Mutational analysis of a nanobody against a RelE/ParE family toxin

The target is a type II toxin-antitoxin system RelE/ParE family toxin, modelled with this sequence: MSPEHGARRSQVVMVEPALTQLAKFTASETHRLDRAIVAISVNPKIGTSVPDTLLRDYTDDVDGVRVIYYVTALGTITIVAYVEA

The starting binder is a nanobody, numbered sequentially along its chain: QVQLVESGGSLVQPGGSLRLSCAASGRTSSILVMGWFRQAPGKEREFVAAITPIGGDTNYADSAKGRFTLSRDNTKNTVYLQMNSLKPDDTAVYYCAALSVDTVRRGRRGYGYWGQGTQVTVSS

Every structure and effect described here is a computational prediction, unconfirmed by experiment.

As long as Y111R is included, the binder is predicted to fall far short of the starting design, which serves as the current lead. Y111, in the binder's CDR3, lies against target D52 and T53 and hydrogen bonds to the D52 backbone. With arginine there, no reliable binding mode emerges. A positive charge might seem a good partner for aspartate, but the site appears to depend on the shape and hydroxyl of tyrosine.

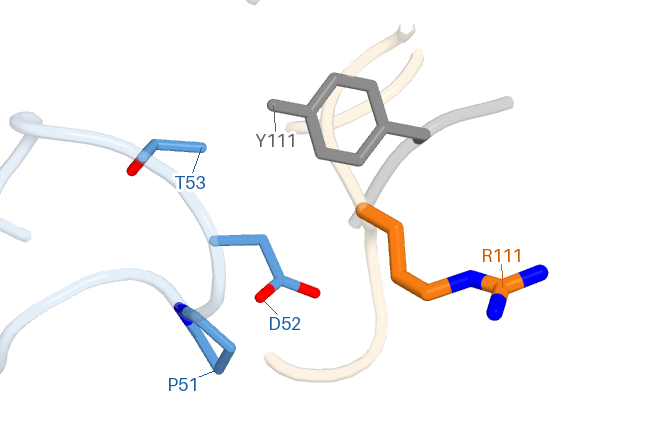
Y111R beside target P51, D52 and T53, with the old side chain in gray, the new one in orange and target residues in blue. Only one of the repeated predictions is pictured each time, with dashes for its possible hydrogen bonds; the text counts only contacts that most of the models share.

Set against the current lead, the V33F, G55P and R108Y mutant is predicted to bind far more weakly. In the lead, V33 of CDR1 rests on target T53 and L55, while G55 of CDR2 and R108 of CDR3 only graze target Y70 and R66, respectively. The mutant cannot be placed with confidence. A bulky ring could crowd the V33 site and proline could distort CDR2, but the effects cannot be separated.

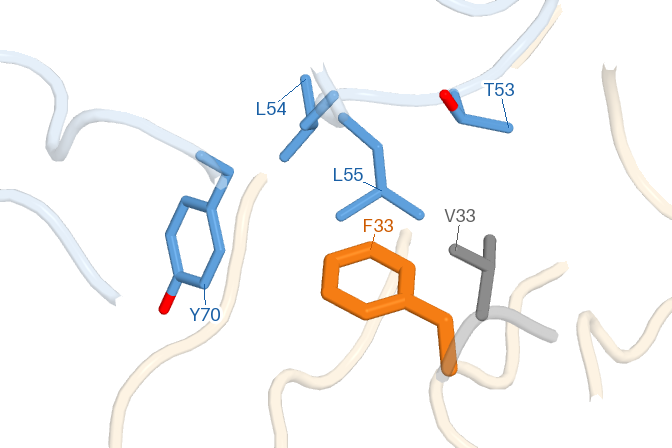
V33F with target T53, L54, L55 and Y70.

Together, L32I, D57R and V104I in the binder are expected to lower affinity. In CDR1, I32 keeps the contact with target P17 and adds L55 and Y82. In CDR2, R57 still meets target Y70, reaches L54 and T72, and hydrogen bonds to the V71 backbone. In CDR3, I104 gains a backbone hydrogen bond to target R66. These added contacts do not explain the decline, a reminder that a more extensive interface need not be a better one.

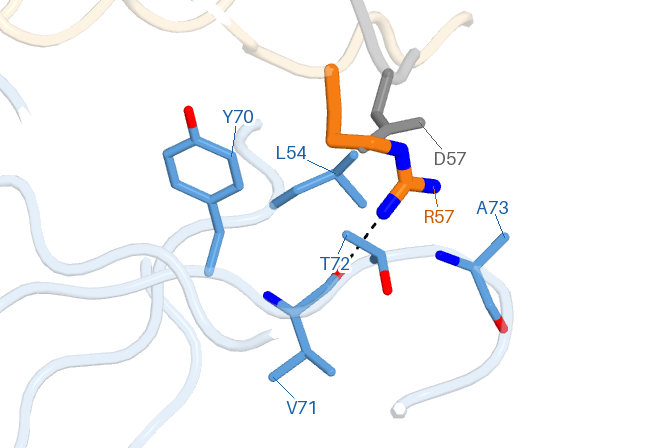
Binder mutation D57R with target L54, Y70, V71 and T72.

Carrying V104I alone, the binder is predicted to attach about as firmly as the current lead. Both side chains sit on target I68 and Y82, and the added backbone hydrogen bond to R66 brings no evident benefit. This hydrophobic patch seems to accept either branched residue, which points to L32I, D57R or the combination as the source of the preceding loss. The lead keeps valine.

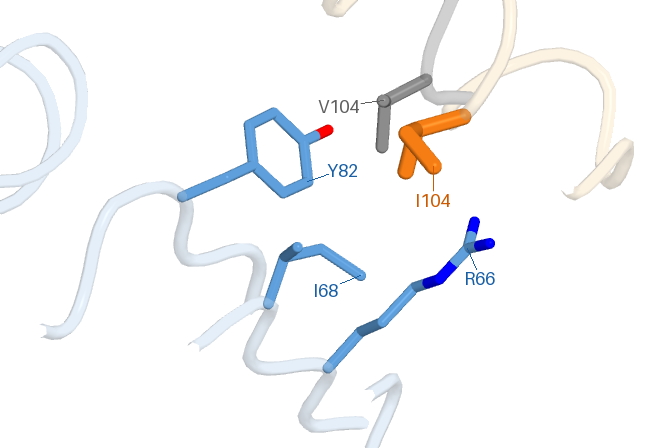
V104I with target R66, I68 and Y82.

If S29D, T52S and D57N are made in the binder, predicted binding goes down. Position 29 in CDR1 has no lasting target contact in either form. In CDR2, T52 and D57 both lean on target Y70, whereas S52 scarcely reaches it and N57 holds it by a hydrogen bond. Looser packing around this ring is a plausible cause, although no single mutation can be blamed.

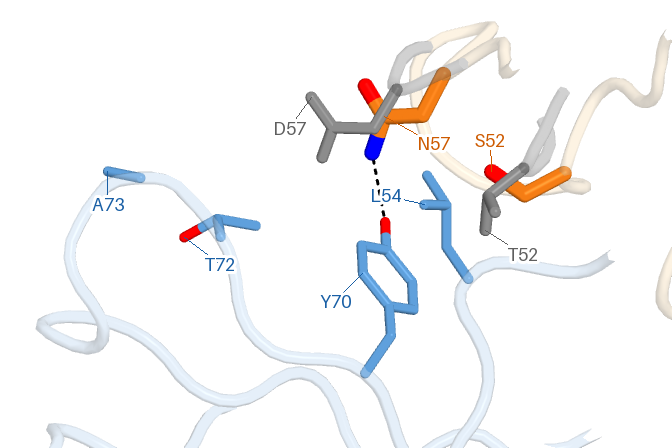
Binder mutations D57N and T52S with target L54, Y70, T72 and A73.

The V33L mutant's modelled grip on the target is far looser than the current lead's. Leucine meets the same target residues as valine, T53 and L55, so the contacts alone do not account for the loss. The likely inference is that this space suits a compact, beta-branched side chain, which also agrees with the poor result for the mutant containing V33F.

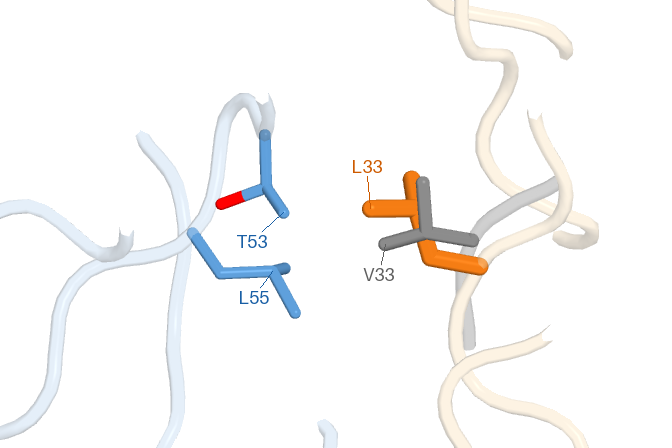
V33L with target T53 and L55.

With R105S included, the binder is predicted to track the current lead closely. R105 in CDR3 only brushes target R66 and E84, and serine retains a glancing contact with R66. The long, charged side chain apparently contributes little, and the mutation is not carried forward.

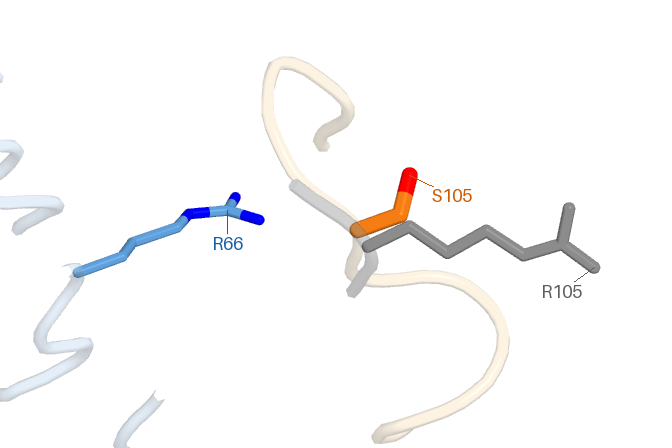
R105S with target R66.

Compared with the current lead, the T52W, D57L and N59L mutant binds far more weakly in the prediction. These CDR2 positions normally cover target Y70, through T52 and D57, and target T53 and L54, through N59. The mutant has no dependable placement on the target. Tryptophan may be too large, or the loss of polar groups may be costly, but the mutations are not tested separately.

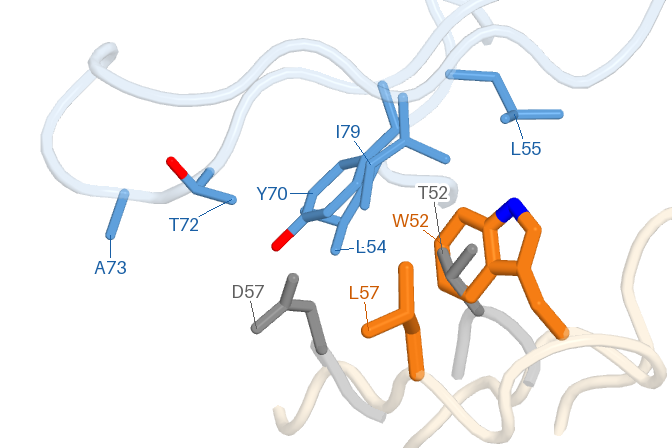
Binder mutations T52W and D57L with target L54, L55, Y70, T72 and I79.

R105E, R108Y and Y111I in CDR3 are together expected to lower affinity sharply. The binder adopts a different pose, in which Y108 lies on target R66, I68 and Y82, where arginine only skimmed R66. Neither E105 nor I111 keeps a steady contact, so the hold of Y111 on target D52 and T53 is gone. That loss is a likely contributor, given the result for Y111R.

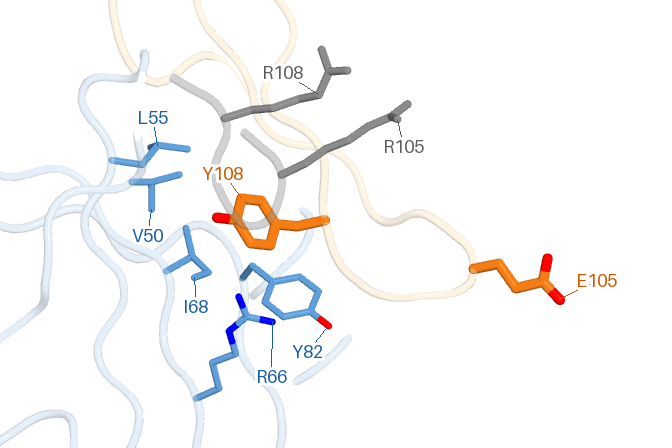
R108Y and R105E with target V50, L55, R66, I68 and Y82, the old binder laid onto the new pose.

Carrying R106H, the binder is expected to attach with much the same firmness as the current lead. Neither arginine nor histidine at this CDR3 position engages the target consistently, so reducing the positive charge probably leaves the interface undisturbed. The lead is unchanged.

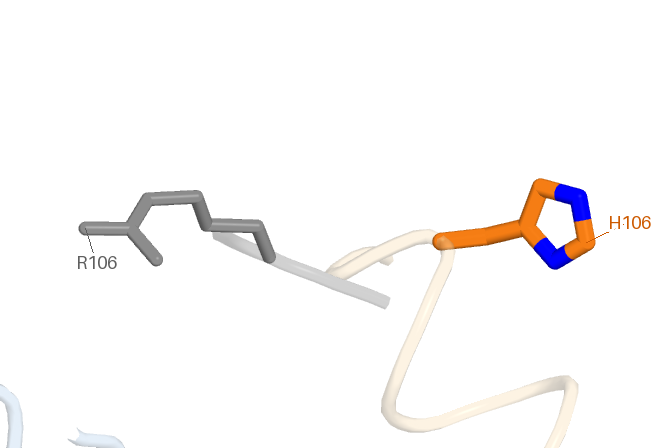
R106H, with the old binder laid onto the new pose and no target residue close enough to draw.

If R106K is made instead, predicted binding stays about where it was. Lysine preserves the charge while giving up the guanidinium group, and like arginine it finds no stable partner on the target. It is not adopted.

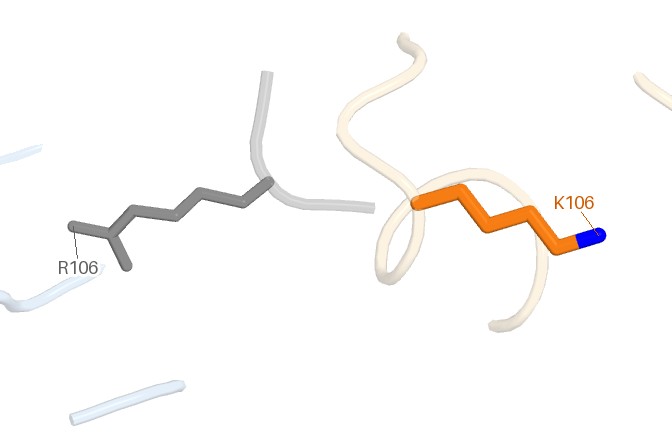
R106K, with the old binder superposed on the new pose and no target residue in drawing range.

The R109Y mutant's predicted grip is looser than the current lead's. R109 in CDR3 lies against target V50 and forms a salt bridge with target D57, although it also sits near the like charge of target R66. Tyrosine removes that repulsion, touches target V50, D57, R66 and I68, and hydrogen bonds to D57 and R66. These neutral interactions apparently fail to replace the ion pair.

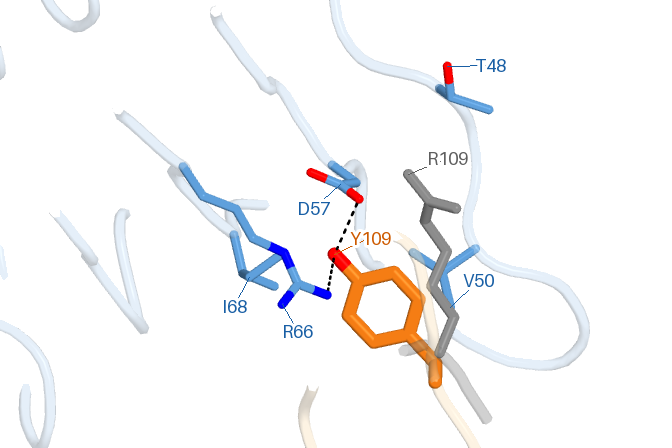
R109Y with target V50, D57, R66 and I68.

With R106Q in place, the binder is expected to stay level with the current lead, which keeps its arginine. Neutral glutamine likewise makes no persistent target contact. Taken with histidine and lysine, it suggests that neither charge nor exact shape matters much at this position.

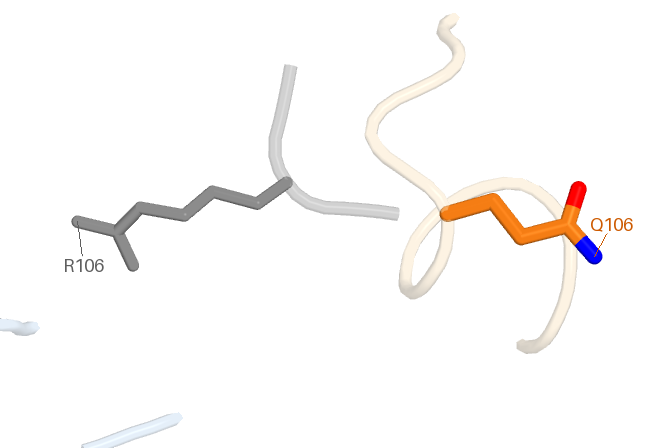
R106Q, with the old binder laid onto the new pose and no target residue near enough to show.

Relative to the current lead, the T52V, V101I and Y111H mutant is computed to bind far more weakly. In the lead, T52 meets target Y70, V101 of CDR3 sits on target P17 and Y82, and Y111 holds target D52 and T53. No trustworthy complex is obtained for the mutant. Histidine may be too short to reproduce the tyrosine's hydrogen bond, though the lost hydroxyl at position 52 or the added bulk at 101 could also contribute.

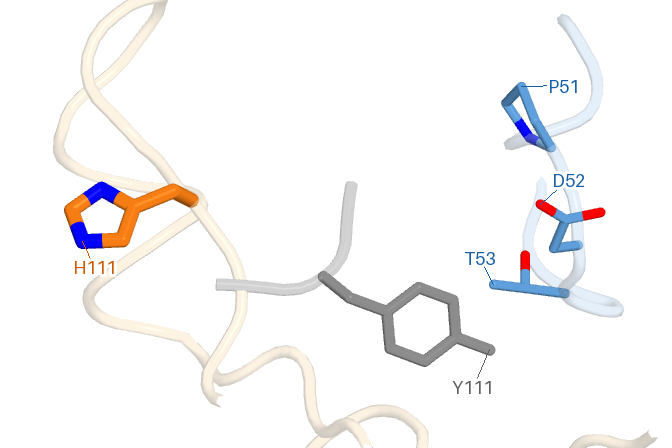
Y111H with target P51, D52 and T53, the mutant laid onto the earlier design's pose.

G55K, N59Y and G110R in the binder are together expected to raise affinity. In CDR2, K55 reaches target I79, where glycine only grazed Y70, and Y59 adds target D52 to the T53 and L54 contacts made by asparagine. Binder T52 also gains a contact with target L54. In CDR3, G110 lightly touched target V50, while R110 has no steady partner. Fuller coverage of the target loop by an aromatic ring, and of I79 by the lysine's hydrocarbon stem, could explain the gain, although neither is isolated. All three mutations pass into the current lead.

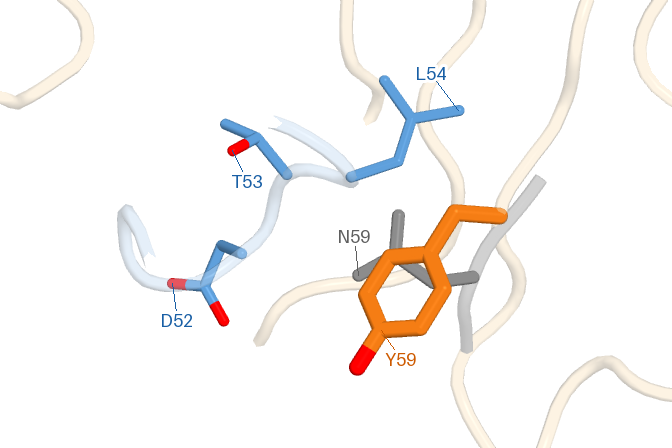
N59Y with target D52, T53 and L54.

Carrying T103D as well, the binder is predicted to attach more firmly than this new lead. Neither threonine nor aspartate at this CDR3 position makes a sustained target contact, and binder R109 loses its contact with target V50, so the contacts do not explain the improvement. One possibility is that a negative charge steadies the arginine-rich CDR3. T103D joins the current lead.

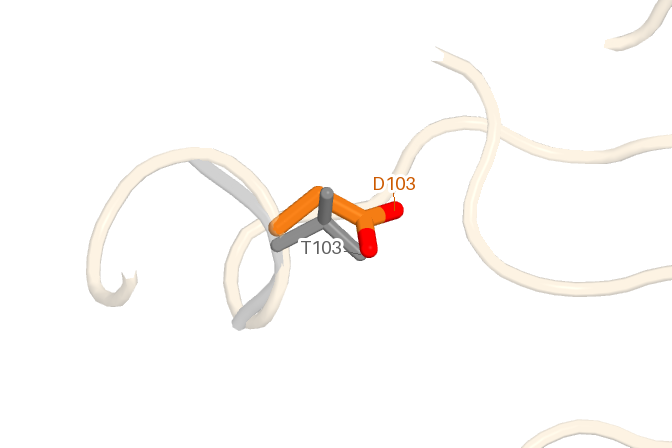
T103D, with no target residue close enough to draw.

If T52E, K55L and D57S are made in CDR2 of the current lead, predicted binding goes down. E52 preserves the contacts with target L54 and Y70, including a hydrogen bond to Y70, and binder L55 still meets target I79. However, binder D57 both rests on and hydrogen bonds to Y70 in the lead, whereas S57 only brushes L54 and Y70. Binder V33 also loses target L55, and binder I54 loses target E16. A weaker hold on Y70 or a shift in how the loops sit may be responsible, and the mutations are not kept.

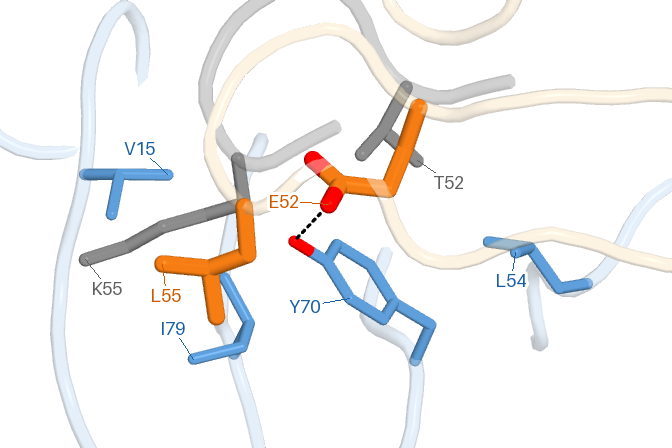
T52E and K55L with target V15, L54, Y70 and I79.

The best design overall carries G55K, N59Y, T103D and G110R. Its interface is confidently modelled, and it is predicted to bind far better than the starting nanobody.

Its sequence is: QVQLVESGGSLVQPGGSLRLSCAASGRTSSILVMGWFRQAPGKEREFVAAITPIKGDTYYADSAKGRFTLSRDNTKNTVYLQMNSLKPDDTAVYYCAALSVDDVRRGRRRYGYWGQGTQVTVSS

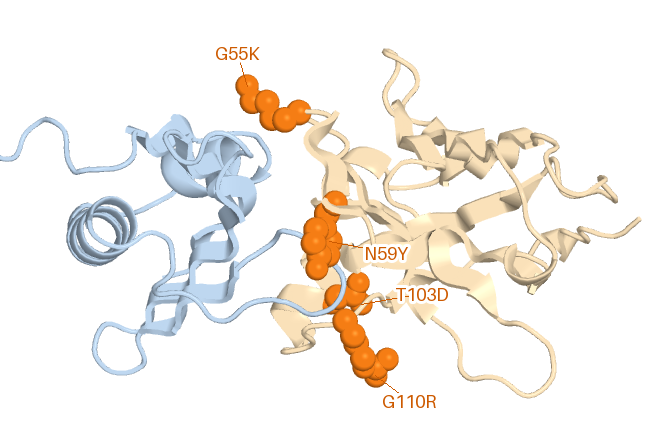
The final complex, with the target in pale blue, the binder in pale orange and side chains that differ from the start as orange spheres.

The predictions favor a binder that closely surrounds the target loop from D52 to L55. The strongest evidence supports tyrosine at binder position 111, hydrogen bonded to the target D52 backbone, and a compact valine at 33, against target T53 and L55. Framework residues F37 and F47 also contact target D52, although they are untested. In CDR2, threonine at 52 and aspartate at 57 supply short polar side chains that pack against and hydrogen bond to target Y70. Tyrosine at 59 and lysine at 55 extend this surface and are favored as a group with G110R.

In CDR3, the predictions favor arginine at 109, paired with target D57, valine or isoleucine at 104, over target I68 and Y82, and aspartate at 103, despite its lack of a steady contact. Binder L32 and V101 provide aliphatic cover for target P17, as I54 does for target V15, while positions 105 and 106 tolerate the single mutations tried. The changes to avoid are replacing Y111, enlarging V33, trading the R109 salt bridge for neutral contacts and, less certainly because they are only altered in combination, disturbing binder T52 and D57.